Researcher: The surface this binder covers is a helix bearing exposed hydrophobic side chains, plus neighbouring stretches rich in acidic residues, on a probable molybdenum cofactor guanylyltransferase from an Armatimonadota bacterium.

The target is: MRDVEGVLLAGGASRRMGRDKALIEVDGVPLVRLLAQRLREVCARVTILGRHQIEGCEFLPDRDDFKGPLQALARFEPRQPYVFLLACDIPLFDARLVPYFRQRIGEEQAAVVPLRSGKWQPLCALYRDFAFGELRLLNSLGENRLMPWLDLLDIQTVESAELVAAGFDPKCIASADTPDELRKLVRGYQAER

The starting minibinder, 63 residues long, is: QRHGPYPITSEARPEYPRKLAQLLEEAERDKAAARAAGDPELEREIEEEYYTLLIQLLEEHSV

The predicted pose of the binder on its target:
């Protein structure tokens, strides 16, 4: 997609545990590398936010005073009209979500965000470039949370049933909060192959 | 208090990003001056004022 760029959030709170979830391996490949490669298949360019430099991707290192995902994103400046945001804790991310959301987004809408179990997944979602101007201003005014930003946007919500109807495994937007949860998700998916 | 959503009209799109960038530049300048003066209460007041201006800008450029 020439008009879509990817942003992979691979930093933040995982540092506290002394173990970086982005380096957990899936079939011998660190998760951050796997997800970056998937984004590169469908995006004009990919930027990694955090601590991990990946060949073929741009890199924005975390600040020492990390305060949340909005702060990290405030340093990113879009160069394409559309931006796909992906958190590094979604191990089953399906790159086909990018063109699918790009097709779904309405001309006046600012985002397409999927819903899992009644909850938005804003870090597996497509955004318009101008939404980042609002993000930067909010962060400049002291906001570090995503929800106040999302509340300003005209969002098309995509239900899990719509994803299934379009041929996606609904686990493709599932986050893994712990190494054990990540391993369980990956093992379950592999057993079904 | 919840404000939004604000769909930005096609007519507003050439101007809205520019005005938003200008608002950010002004906010950062005024906050820097308050920090240089050692006045954190003024800095918070500036933040509240610019949030109000953001909402006004959104209302002016949406449906």
């Amino acid at each position: 997609m020439r008009d879509v760029e990817g942003v992979l959030l691979a930093g933040g709170a995982s540092r506290r545990m002394g173990r970086d979830k982005a380096l957990i391996e899936v079939d011998g490949v660190p998760l951050v590398r796997l997800l970056a490669q998937r984004l590169r298949e469908v995006c004009a360019r990919v930027t990694i936010l955090g601590r991990h430099q990946i060949e073929g991707c741009e890199f924005l290192p975390d600040r020492d005073d990390f305060k949340g995902p909005l702060q990290a994103l405030a340093r990113f400046e879009p160069r394409q009209p559309y931006v796909f945001l992906l958190a590094c804790d979604i191990p089953l991310f399906d790159a086909r979500l990018v063109p699918y959301f790009r097709q779904r987004i309405g001309e006046e809408q600012a985002a397409v965000v999927p819903l899992r179990s009644g909850k938005w997944q804003p870090l597996c979602a497509l955004y318009r470039d101008f939404a980042f101007g609002e993000l930067r201003l909010l962060n400049s005014l002291g906001e570090n949370r995503l929800m106040p930003w999302l509340d300003l946007l005209d969002i098309q919500t995509v239900e899990s049933a719509e994803l299934v109807a379009a041929g996606f495994d609904p686990k493709c937007i599932a986050s893994a909060d712990t190494p054990d949860e990540l391993r369980k998700l990956v093992r379950g998916y592999q057993a079904e192959r | 208090q919840r404000h939004g959503p604000y769909p930005i009209t096609s007519e507003a799109r050439p101007e809205y990003p520019r005005k938003l960038a200008q608002l950010l530049e002004e906010a950062e300048r005024d906050k820097a001056a308050a920090r240089a003066a050692g006045d954190p209460e003024l800095e918070r007041e500036i933040e509240e004022e610019y949030y109000t201006l953001l909402i006004q800008l959104l209302e002016e450029h949406s449906v």

Modeller: The binder meets that surface with an N-terminal loop and two helices. Every structure and every rise or fall in binding here comes from computation, with no measurement to confirm it.

Researcher: Binder A27, in helix 1, only grazes target L137 and L141. What does A27->V do?

Modeller: Computed binding goes down sharply, and the variant has no reliable placement on the target. A branched side chain might crowd this spot, but that is a tentative reading.

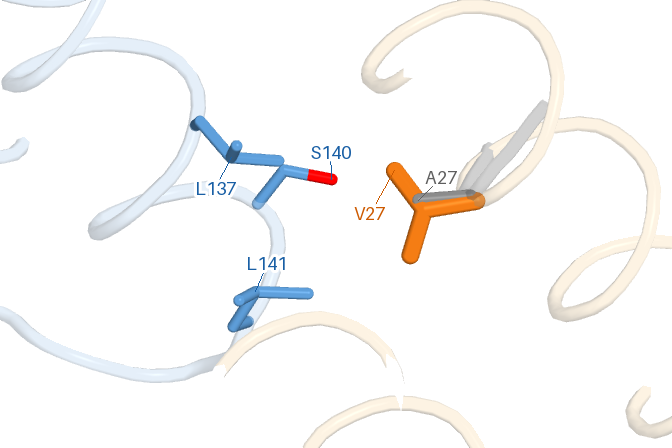
A27->V is overlaid on the earlier pose near target L137, S140 and L141, with the old side chain gray, the new one orange and target residues blue. Throughout, dashed lines are the polar contacts of just the one model drawn; the discussion ignores those that don't recur across predictions.

Researcher: S10, in the binder's loop, lightly contacts target E107 and E108. How does S10->D fare?

Modeller: The variant is expected to be a weaker binder. The aspartate puts a negative charge near target E107, so repulsion is the likely cause.

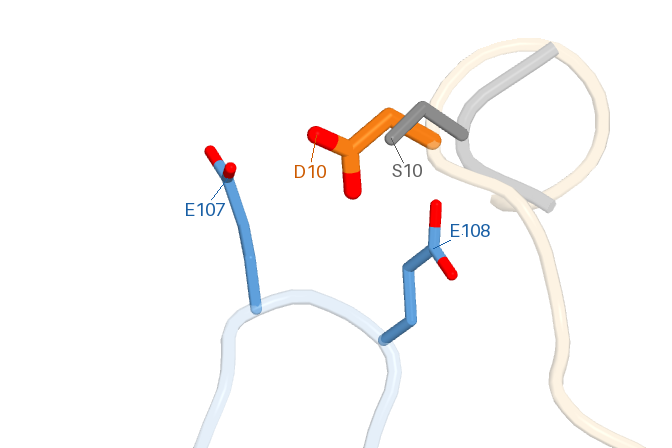
S10->D is shown with target E107 and E108.

Researcher: In the same loop, P7 rests against target D154. What about P7->V?

Modeller: The modelled interface improves, and this becomes the running best. Valine still lies against target D154, so the contacts don't explain the gain. Removing the proline ring may let the loop settle more comfortably.

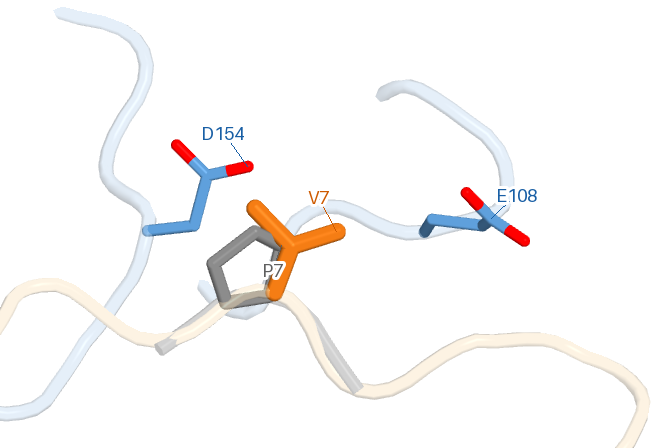
P7->V is shown with target E108 and D154.

Researcher: With V7 in place, what does A27->V do to the binder alanine that skims target L137 and L141?

Modeller: Computed binding stays about level, so the running best keeps alanine. The valine sits against target L137, and binder Y51 takes over from Y50 in contacting target L141. These contacts don't explain why the same mutation was so costly before.

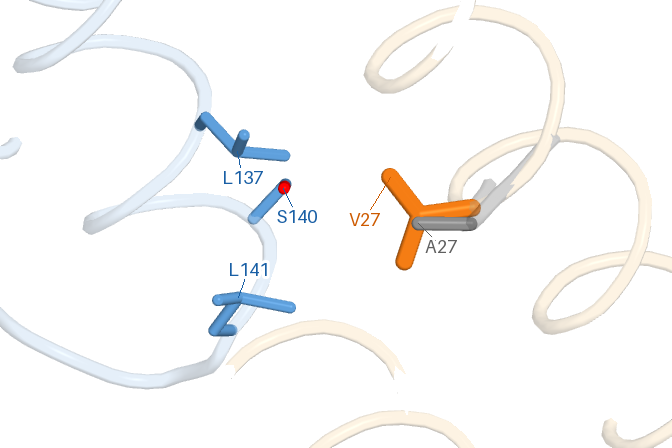
A27->V is shown with target L137, S140 and L141.

Researcher: Y16, in binder helix 1, lies against target E134 and hydrogen-bonds to it. What happens with Y16->K?

Modeller: The modelled interface deteriorates badly, leaving no dependable bound structure. Lysine could pair with glutamate in principle, but its charge apparently cannot replace the tyrosine's broad ring and well-placed hydroxyl.

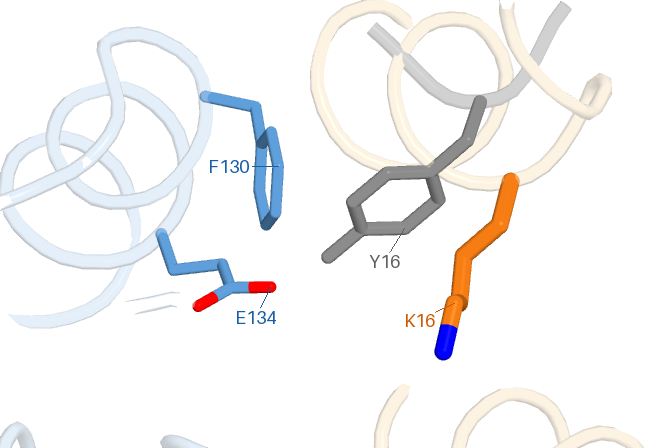
Y16->K is overlaid on the earlier pose near target F130 and E134.

Researcher: In binder helix 2, Y51 leans on target L138. And Y51->L?

Modeller: This is expected to be a much weaker binder. Leucine only brushes target L138 and L141, so it probably lacks the reach of the aromatic ring.

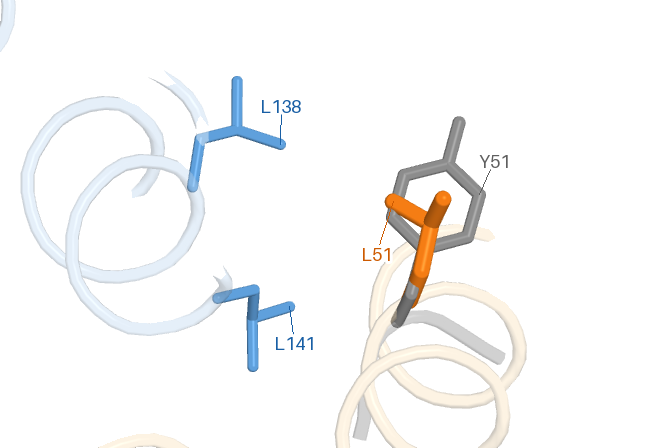
Y51->L is shown with target L138 and L141.

Researcher: G4, in the binder's loop, has a faint contact with target D151. What follows from G4->H?

Modeller: Computed binding goes down. Histidine finds no lasting partner, binder Y6 loses its backbone hydrogen bond with target L152, and binder I8 comes away from target F130. Glycine may permit a loop shape that supports both contacts.

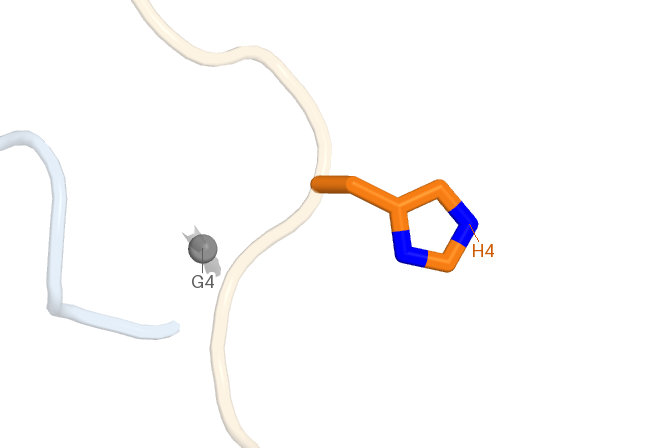
G4->H is shown with the old binder overlaid on the new pose and no target residue close enough to draw.

Researcher: L20, in binder helix 1, covers target G133 and E134. How does L20->N turn out?

Modeller: There is a large drop in computed binding, and the binder's position becomes uncertain. Target G133 has no side chain, leaving a shallow patch where a polar amide would probably shed water without gaining good hydrogen bonds.

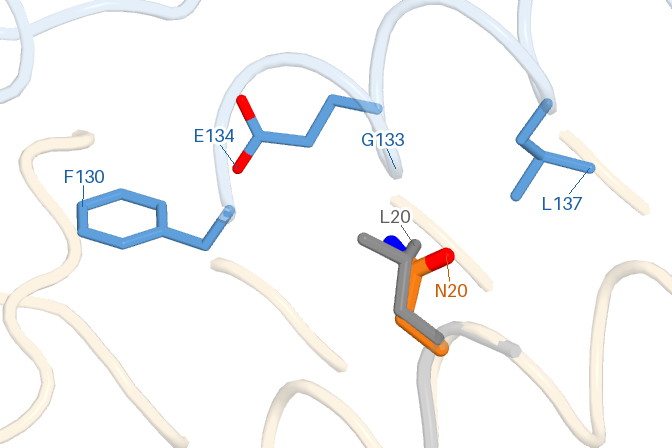
L20->N is overlaid on the earlier pose near target F130, G133, E134 and L137.

Researcher: One turn along, binder L23 meets target L137. What does L23->Y give?

Modeller: The modelled interface deteriorates severely, with no convincing docked arrangement. Tyrosine may be too bulky for this leucine-to-leucine contact.

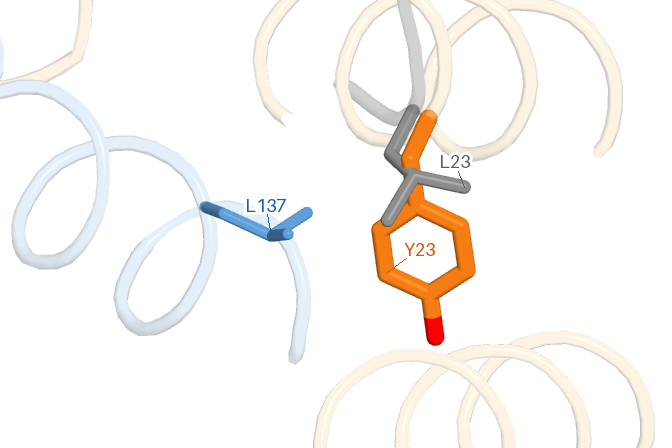
L23->Y is overlaid on the earlier pose near target L137.

Researcher: Back in the binder's loop, I8 nestles against target F130. What about I8->F?

Modeller: Computed binding goes down steeply, and the new contacts can't be assigned with confidence. Two aromatic rings can stack well, but the space here may not accommodate the larger, flatter side chain.

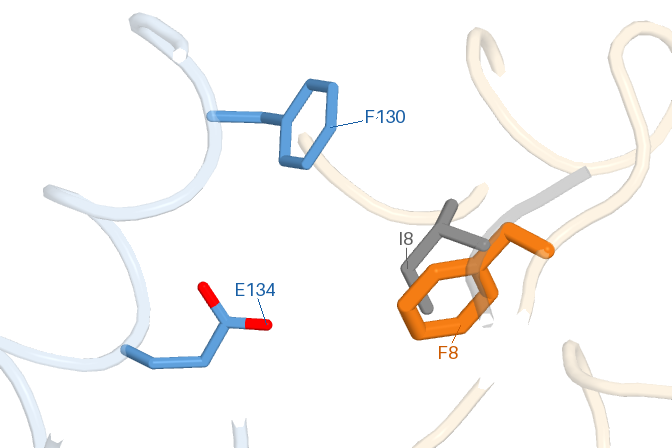
I8->F is shown with target F130 and E134.

Researcher: How does L23->I fare, at the helix 1 leucine that contacts target L137?

Modeller: It is expected to be a weaker binder than the running best. Isoleucine keeps that contact, and binder L20 now reaches target L137 too, so the contacts alone don't account for the loss. Together with the tyrosine result, it suggests that leucine's particular shape matters.

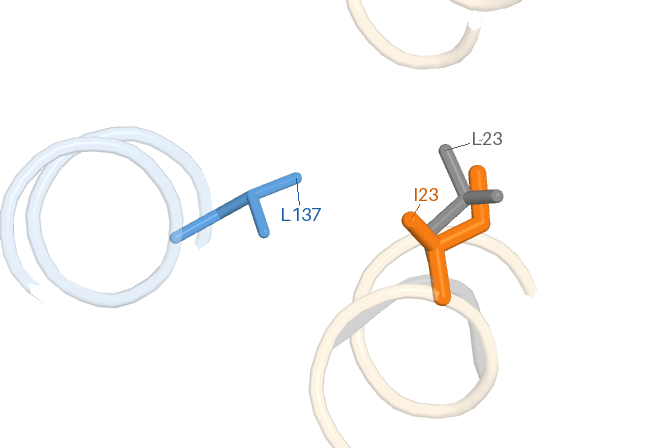
L23->I is shown with target L137.

Researcher: L24, also in binder helix 1, lies across target R136 and L137. What is the effect of L24->E?

Modeller: The modelled interface deteriorates greatly, and no trustworthy pose emerges. Any attraction to target R136 is probably outweighed by losing hydrophobic contact and placing a charge beside target L137.

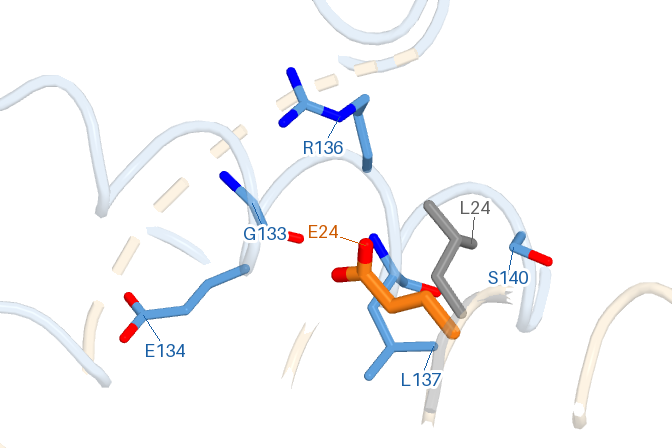
L24->E is overlaid on the earlier pose near target residues including R136, L137 and S140.

Researcher: Returning to the loop isoleucine that sits against target F130, what does I8->N do?

Modeller: A far weaker binder is expected, with no settled placement. Asparagine is polar, while phenylalanine was hydrophobic but larger, so this position seems to favor an aliphatic side chain of moderate size.

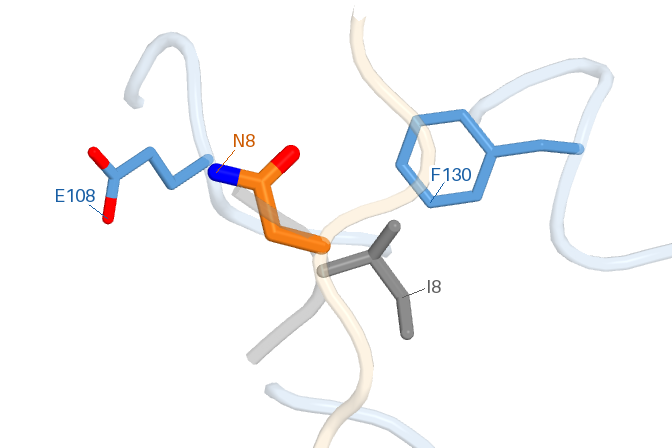
I8->N is shown with target E108 and F130.

Researcher: And L20->V, at the helix 1 leucine over target G133 and E134?

Modeller: Computed binding goes up, and V20 joins V7 in the running best. Valine stays on target G133 and contacts L137 in place of E134. Unlike asparagine it keeps the patch nonpolar, and its compact shape may fit more closely than leucine's.

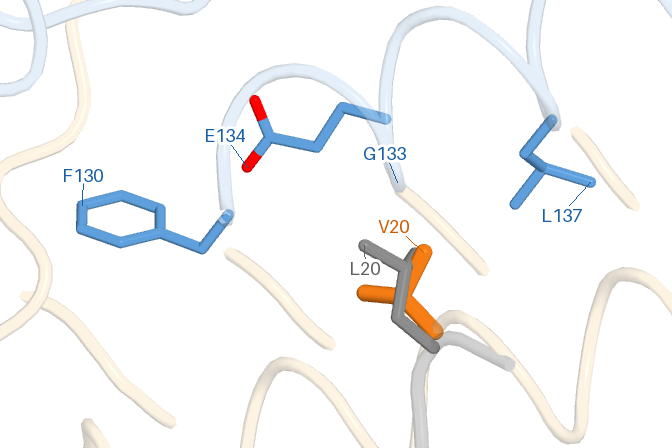
L20->V is shown with target F130, G133, E134 and L137.

Researcher: P5, in the binder's loop, makes glancing contact with target D151, L152, L153 and D154. What comes of P5->S?

Modeller: The modelled interface deteriorates markedly, and the binder can't be placed reliably. Such light contacts hardly explain that, but proline's rigidity may hold the loop in shape.

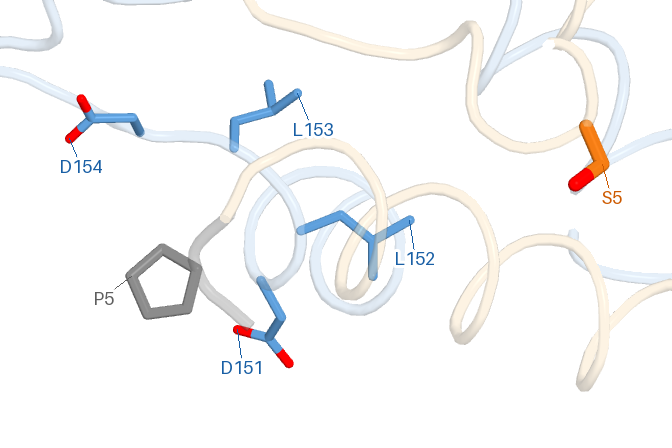
P5->S is overlaid on the earlier pose near target D151, L152, L153 and D154.

Researcher: P17, in binder helix 1, just reaches target F130. What about P17->Y?

Modeller: This variant is expected to be a stronger binder and becomes the running best. The tyrosine spreads over target F130, G133 and E134 and hydrogen-bonds to E134, while binder R13 gains a salt bridge with target E108. The ring probably fills unused space, and replacing proline may also ease the helix.

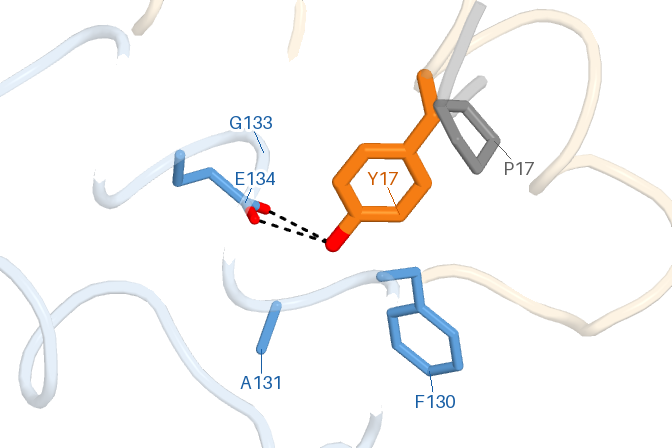
P17->Y is shown with target F130, A131, G133 and E134.

Researcher: Which design is best overall?

Modeller: The one carrying P7->V, L20->V and P17->Y, which is expected to be a much stronger binder than the start and has a confidently predicted interface.

Its sequence is: QRHGPYVITSEARPEYYRKVAQLLEEAERDKAAARAAGDPELEREIEEEYYTLLIQLLEEHSV

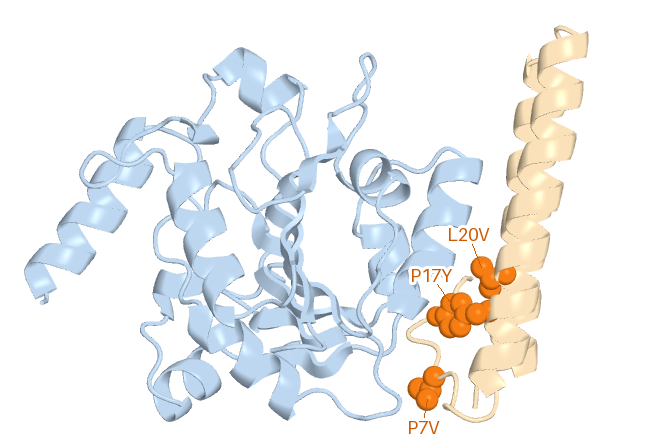
The whole final complex is shown with the target pale blue, the binder pale orange and the side chains that differ from the start as orange spheres.

Researcher: What does this target want from a binder?

Modeller: The predictions favor closely fitted hydrophobic cover along the target helix. Binder V20, L23, L24 and L54 surround target L137, and binder Y51 and Y50 meet target L138 and L141. Of the residues tried, compact valine suits position 20, leucine suits 23 and 24, and a long aromatic suits 51. At binder positions 16 and 17, tyrosines offer both ring contact and hydrogen bonds to target E134. Polar contacts line the rim, from binder S10 and R13 to target E108 and from binder E28 and K31 to target S140, though only S10 among these was varied.

In the binder's loop, the predictions favor valine at 7 and keeping G4, P5 and I8, even though those three are not among the final design's main contacts. They disfavor polar or charged replacements at 8, 20 and 24, aromatic bulk at 8 and 23, lysine at 16, and a negative charge beside target E107.